Scientist: A phenylalanine stands out among the leucines and valines at this site on the target, a dehydratase from Xanthomonadaceae. The binder is a nanobody, numbered sequentially.

Target: MRLMEFSIPKTHPCFPGHFPGFAVVPGVLVLAQVLHALQGREGRLTGICLPQVKFLRSLLPEQQARIELEGAMPRWRFRVCCADTLLVSGEIVAGSGA

Starting binder: QWQLVESGGGLVQAGGSLRLSCTASGRTVSGATMGWYRQTAGNEREWVAYIIVYDATGYADSVKGRFTISRDNAKNTVYLQMNSLKPEDTAVYYCAAHNGYAFGLFPEEDIESWGQGTPVTVSS

Co-folded model of the target and the binder:
């Protein structure tokens, strides 16, 4: 199983409107990275549902995040970590409807 | 600058169905983070459903399996299909657009725009 890593540079356009003076990577962008990684392994998915998502800590600019995926079609669990710290966790279910 | 207009609310008997619509202007719903919330008298608004990138969806436990959020990008409209309605689903339903940058731990605080609300009454 291959880990997927990412970081969001502080120059990314998501930051100027996301809290002047306190940049935080939006949770939606973190989820987008997870879904992109999953589809890179599984091909295009349709009917995606996130039955459970827990946002535990914010990801800051330049922090290296690691995506861990477990499972197989139609259900996966994911974790997004920075070093040994869990930032986000959840489940993904894909459907056969497109 | 989102402008959101909900429609489709009304009176329905328990077990029935309604489809709520939220037509947006000023910005496109395509790829955006959109949600539905509801509020009963004397309570805070409660999250119901969201739709995000890749049309991935999520639902509150109280509505899973009964409600479906979707969108039609050509009409710039988000829908909430509500099936198997119960009296406890009675509320004013609000469409919401997130600022596109935050979904995190406080999704209600990240809402850029709310619609006016559409009342739904489910009689027993």
């Amino acid at each position: 199983m291959r880990l997927m890593e990412f970081s969001i540079p502080k120059t990314h356009p998501c930051f100027p409107g996301h809290f002047p003076g306190f940049a935080v990577v939006p949770g939606v962008l973190v989820l987008a990275q997870v879904l992109h990684a999953l589809q890179g392994r599984e091909g295009r998915l349709t009917g995606i549902c996130l039955p459970q998502v827990k946002f535990l800590r914010s990801l800051l600019p330049e922090q290296q995040a690691r995506i861990e995926l477990e499972g197989a079609m139609p259900r996966w669990r994911f974790r997004v970590c920075c070093a040994d710290t869990l930032l986000v966790s959840g489940e993904i279910v894909a459907g056969s409807g497109a | 600058q989102w402008q959101l207009v909900e429609s489709g609310g009304g009176l329905v008997q328990a077990g029935g169905s309604l489809r709520l619509s939220c037509t947006a202007s000023g910005r496109t719903v395509s790829g955006a983070t959109m949600g539905w919330y509801r509020q009963t008298a004397g309570n805070e608004r409660e999250w119901v459903a969201y739709i995000i990138v890749y049309d991935a969806t999520g639902y509150a436990d109280s509505v899973k399996g009964r409600f479906t959020i979707s969108r039609d990008n050509a009409k710039n409209t988000v829908y909430l299909q509500m099936n198997s309605l119960k009296p406890e689903d009675t509320a004013v339903y609000y469409c919401a657009a997130h600022n596109g940058y935050a979904f995190g731990l406080f999704p209600e605080e990240d809402i850029e725009s709310w619609g006016q609300g559409t009342p739904v009454t489910v009689s027993s």

How do they meet?

Colleague: Every structure and binding effect here is a model prediction, not an experimental result. That phenylalanine, target Phe55, lies against Phe103 and Leu105 of the binder's CDR3 loop. CDR2 covers the target's helical Leu31, Ala32 and Leu35, and binder Thr57 forms backbone hydrogen bonds with target Ile48 and Leu50.

Scientist: What does p.Gly100Pro + p.Phe103Pro do in CDR3?

Colleague: Predicted affinity increases greatly, and this variant becomes the baseline. Gly100 had no stable contact, whereas Pro100 grazes target Pro26 and Val28. Position 103 trades packing against target Phe55 for a backbone hydrogen bond with Gly27, and binder Leu105 gains contact with target Val28. The prolines may stiffen the loop in a suitable shape, though their contributions cannot be separated.

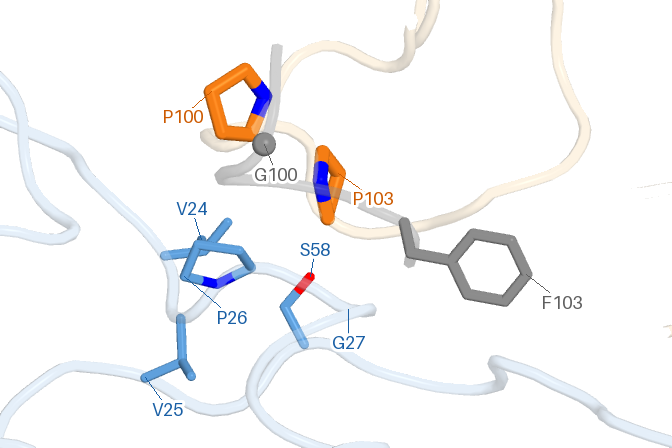
The p.Gly100Pro + p.Phe103Pro edits near target Val24 to Gly27, with the old binder superposed on the new pose, old side chains gray, new ones orange and target residues blue. These views use one predicted model apiece and draw its polar contacts as dashes; only those that persist from model to model count as bonds in the text.

Scientist: And p.Val53Ala + p.Asp55Glu in CDR2?

Colleague: The pair is predicted to destabilize the complex strongly. Binder residue 53 still meets target Ala32, and 55 still skims target Ile48. Alanine may bury less nonpolar surface, but the contacts do not explain so large a loss.

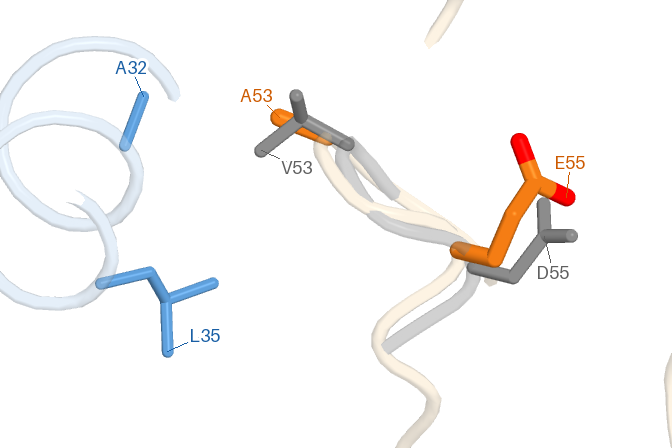
The p.Val53Ala + p.Asp55Glu edits beside target Ala32 and Leu35.

Scientist: What about p.Tyr54Ser + p.Gly104Ser?

Colleague: It is predicted to be highly deleterious. In the baseline, Tyr54 rests on target Leu35, and Gly104 brushes target Gly27 and Phe55. The variant cannot be placed reliably, so lost aromatic packing and a crowded CDR3 are only possible explanations.

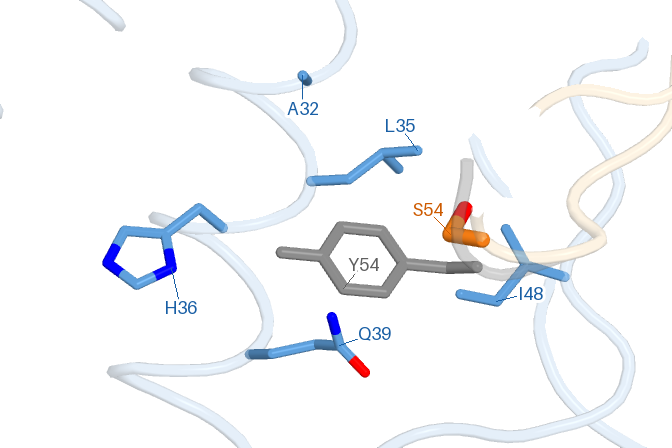
The p.Tyr54Ser edit, overlaid on the baseline pose, near target Ala32, Leu35 and His36.

Scientist: How does p.His98Glu + p.Tyr101Asp fare in CDR3?

Colleague: Predicted affinity increases, and both edits enter the baseline. Residue 98 remains marginal against target Val28. Tyr101 lay against target Cys14 and Pro16, while Asp101 only grazes Cys14 and Pro26. Binder Tyr54, Ala56 and Leu105 gain packing with target Ala32, Leu50 and Leu31, respectively. That may outweigh the losses: binder Thr33 and Leu105 stop packing against target Val28, and binder Lys64 loses its hydrogen bond to target Pro51.

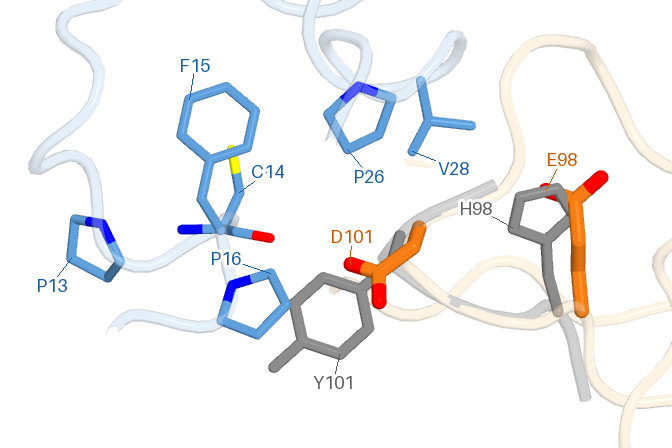
The p.His98Glu + p.Tyr101Asp edits with target Cys14, Pro16, Pro26 and Val28.

Scientist: What happens with p.Tyr54Asp + p.Pro103Ala?

Colleague: Predicted affinity decreases sharply. Tyr54 covered target Ala32, Leu35 and His36, and Pro103 bonded to target Gly27. No dependable arrangement emerges for the variant. Aspartate plausibly suits that largely nonpolar helix face poorly, and alanine may loosen CDR3.

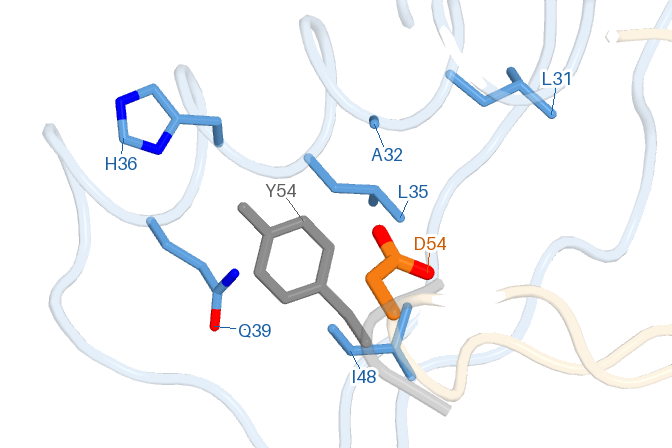
The p.Tyr54Asp edit, overlaid on the baseline pose, near target Ala32, Leu35 and His36.

Scientist: And p.Thr33Val + p.Pro103Ser?

Colleague: That is predicted to be deleterious. In CDR1, Val33 packs against target Val28, which threonine only brushed. However, Ser103 replaces the hydrogen bond to target Gly27 with glancing contacts, and binder Tyr54 loses its packing against target Ala32. The added nonpolar contact apparently does not compensate.

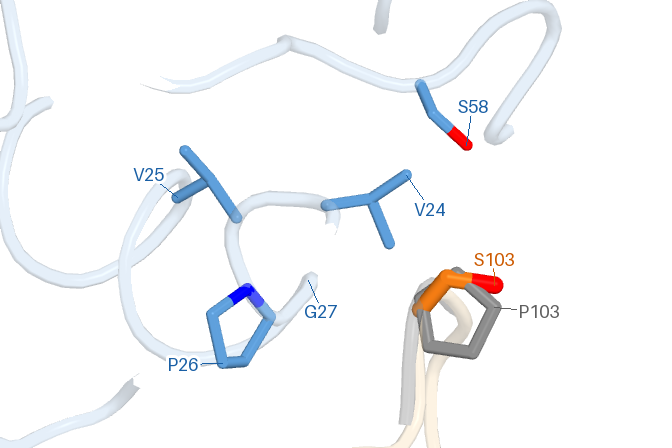
The p.Pro103Ser edit near target Val24 to Gly27 and Ser58.

Scientist: What about p.Ala32Ser + p.Pro103Ser?

Colleague: This pairing is predicted to destabilize the complex greatly. Binder residue 32, in CDR1, has no persistent target contact in either form. Ser103 again loses the bond to target Gly27 and only skims its surroundings. The recurrence casts suspicion on Ser103, although the contacts do not explain the larger drop.

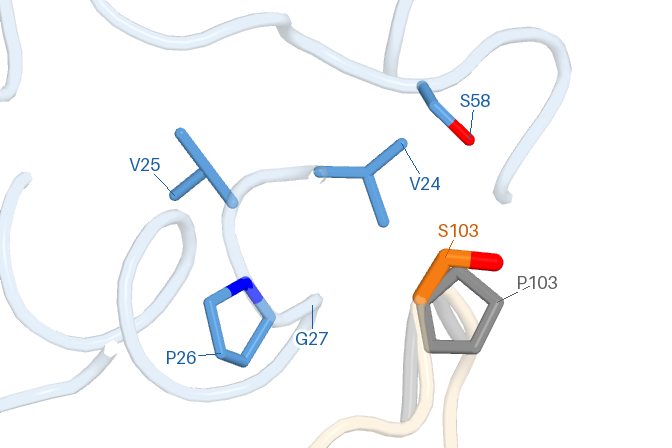
The p.Pro103Ser edit in this variant, with target Val24 to Gly27 and Ser58.

Scientist: What does p.Tyr59Ser + p.Glu98Gln do?

Colleague: It is predicted to stabilize the complex and becomes the baseline. In CDR2, Ser59 gives up tyrosine's faint contact with target Cys49, while Gln98 grazes target Val28 as glutamate did. Binder Ala102 loses a backbone hydrogen bond to target Gly27. These contacts do not account for the gain, though removing a charge near a valine might help.

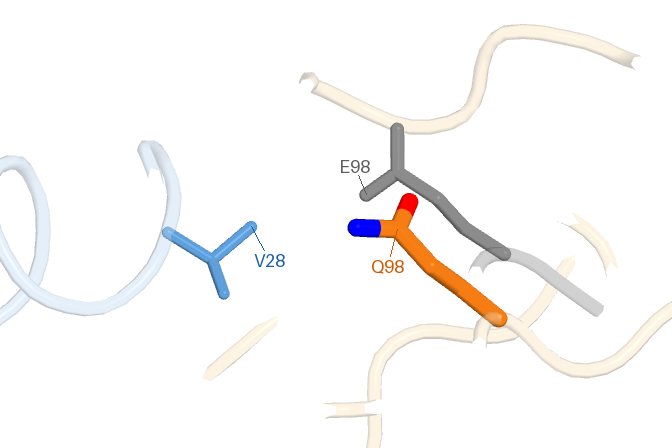
The p.Glu98Gln edit beside target Val28.

Scientist: And p.Tyr54Lys + p.Gly104Asn?

Colleague: A large decrease in affinity is predicted. Tyr54 lay along the target helix and Gly104 lightly touched target Gly27 and Val28, but the new contacts are uncertain. Lysine lacks the ring's broad face, and asparagine may not fit where glycine did.

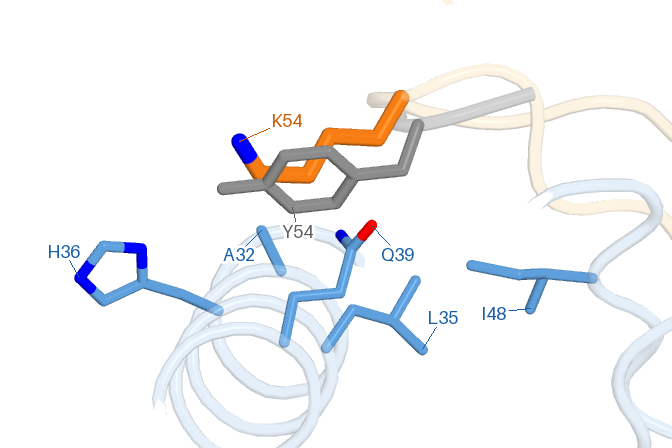
The p.Tyr54Lys edit near target Ala32, Leu35, His36 and Gln39.

Scientist: How about p.Ile52Leu + p.Tyr54Arg?

Colleague: Together they are predicted to be strongly deleterious. Ile52 sat against target Leu31, on the same helix that Tyr54 covers, and the variant has no trustworthy pose. Altered branching at 52 or a flexible, charged side chain at 54 could disturb that fit.

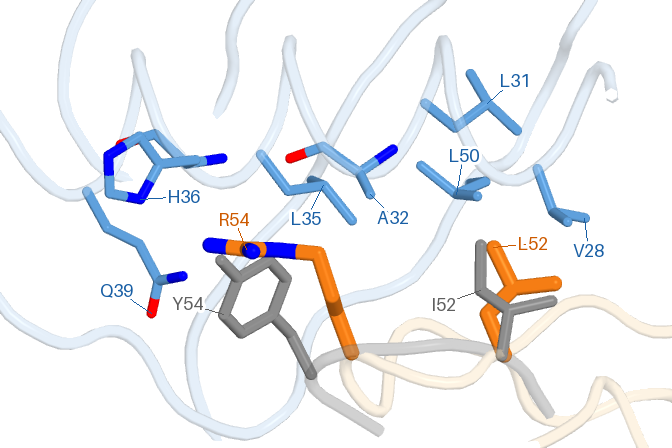
The p.Ile52Leu + p.Tyr54Arg edits, overlaid on the baseline pose, near target Leu31, Ala32, Leu35 and His36.

Scientist: What comes of p.Tyr50Phe + p.Tyr54Glu?

Colleague: Predicted affinity decreases. Phe50 keeps tyrosine's light touch on target Leu50 but not on target Val53. Glu54 retains target Leu35 and hydrogen bonds to Gln39, giving up Ala32 and His36. Even with binder Ile52 now reaching target Leu50, the polar bond seems a poor exchange for broad packing.

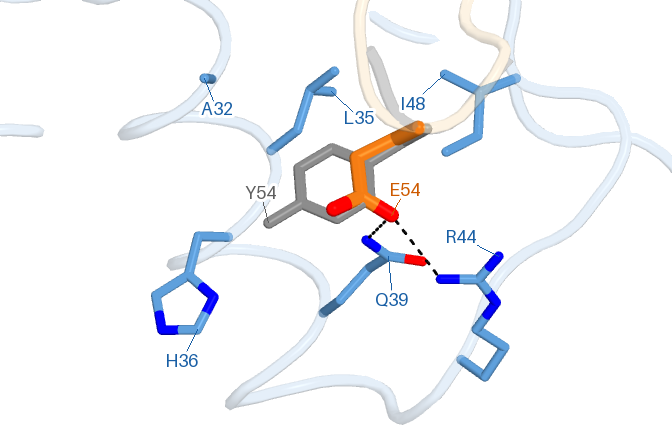
The p.Tyr54Glu edit with target Ala32, Leu35, His36 and Gln39.

Scientist: And p.Tyr54Met + p.Pro100Ile?

Colleague: The complex is predicted to be greatly destabilized. Met54 keeps target Leu35 and His36 but exchanges Ala32 for Gln39. Ile100 skims target Pro26 as proline did, and binder Thr57 gains a hydrogen bond to the backbone of target Ile48. Such modest changes explain little, so lost loop rigidity or aromatic shape may matter.

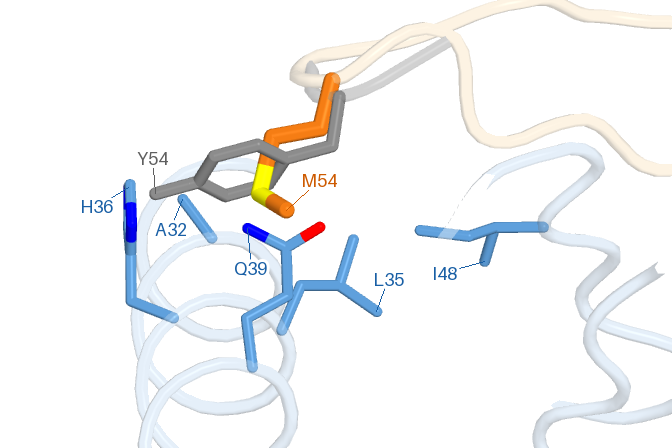
The p.Tyr54Met edit beside target Ala32, Leu35, His36 and Gln39.

Scientist: What about p.Ala56Tyr + p.Asp101Leu?

Colleague: Predicted affinity decreases steeply. Ala56 nestled against target Ile48 and Leu50, and Asp101 packs against target Cys14 in this baseline. The variant's placement is unresolved. Tyrosine may be too bulky beside the backbone pairing at binder Thr57, but Leu101 could also contribute.

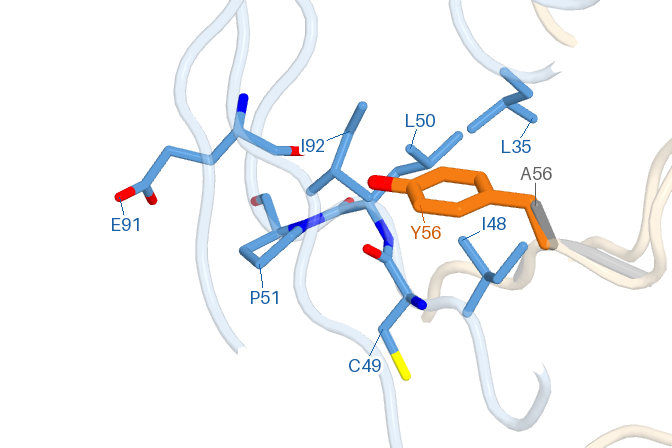
The p.Ala56Tyr edit, overlaid on the baseline pose, near target Ile48 to Pro51.

Scientist: How does p.Val53Ile + p.Asp101Trp compare?

Colleague: It is predicted to be deleterious. Ile53 keeps valine's contact with target Ala32, while binder Tyr54 loses its own, perhaps through crowding. Trp101 extends beyond target Cys14 to Phe15 and Pro16, so touching more of the target does not guarantee a better prediction.

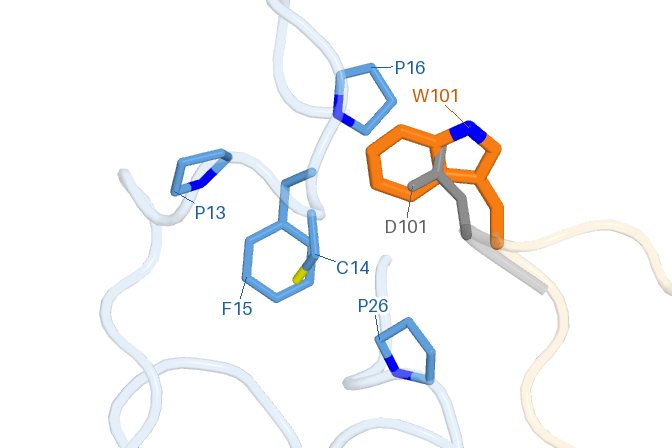
The p.Asp101Trp edit beside target Pro13 to Pro16 and Pro26.

Scientist: And p.Ala56Glu + p.Gly104His?

Colleague: That is predicted to destabilize the complex severely. Ala56 met target Ile48 and Leu50, and Gly104 brushed target Gly27 and Val28. With no reliable structure for the variant, it is only an inference that these spots lack room for large polar groups.

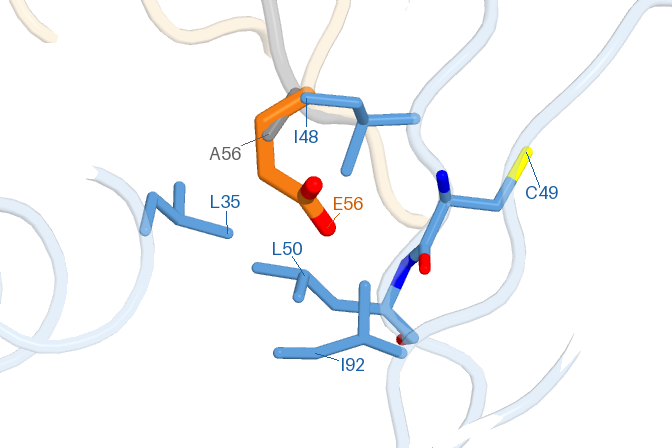
The p.Ala56Glu edit, overlaid on the baseline pose, near target Leu35, Ile48 and Leu50.

Scientist: What does p.Val53Ile + p.Pro103Asn do?

Colleague: Predicted affinity decreases greatly. Ile53 still meets target Ala32, and Asn103 preserves the backbone bond to target Gly27 while adding packing against Val24. Keeping that bond is thus not enough. Proline's constraint may matter, or isoleucine may fit less well.

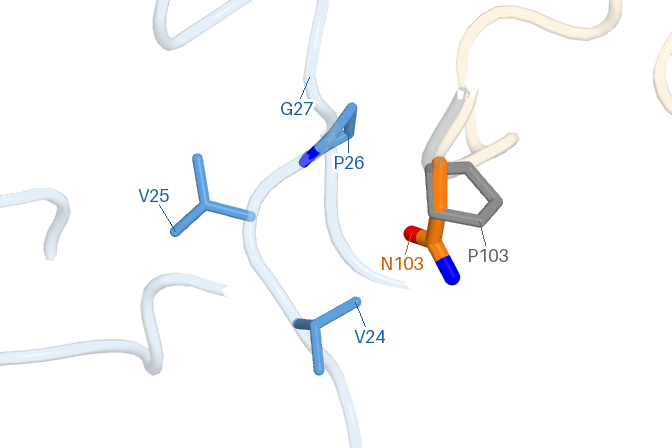
The p.Pro103Asn edit near target Val24 to Gly27.

Scientist: Which design ranks highest overall?

Colleague: The one carrying p.Tyr59Ser + p.His98Gln + p.Gly100Pro + p.Tyr101Asp + p.Phe103Pro. Its predicted affinity is far above the start's, and its interface is modelled with confidence.

Final binder: QWQLVESGGGLVQAGGSLRLSCTASGRTVSGATMGWYRQTAGNEREWVAYIIVYDATGSADSVKGRFTISRDNAKNTVYLQMNSLKPEDTAVYYCAAQNPDAPGLFPEEDIESWGQGTPVTVSS

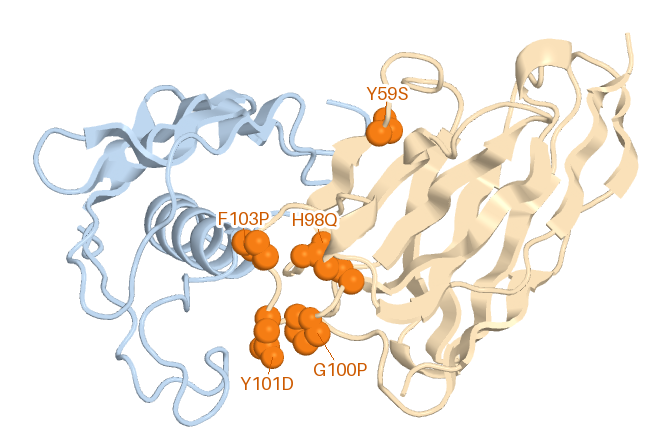
The whole final complex, with the target pale blue, the binder pale orange and side chains that differ from the start as orange spheres.

Scientist: So what does this target want from a binder?

Colleague: The predictions favor nonpolar packing flanked by backbone hydrogen bonds. Binder Ile52, Val53 and an aromatic Tyr54 cover the target helix from Leu31 to His36, with binder Thr33 against target Val28. A small Ala56 and the Thr57 backbone engage target Ile48 and Leu50. In CDR3, they favor prolines at 100 and 103, the latter bonding to target Gly27, a compact Asp101 by target Cys14, glycine at 104, and a hydrophobic Leu105 against target Leu31, Val53 and Phe55.

They disfavor replacing binder Tyr54 or Pro103, resizing binder Val53, and enlarging Ala56 or Gly104. Because every variant pairs two edits, each of these single-position preferences remains an inference.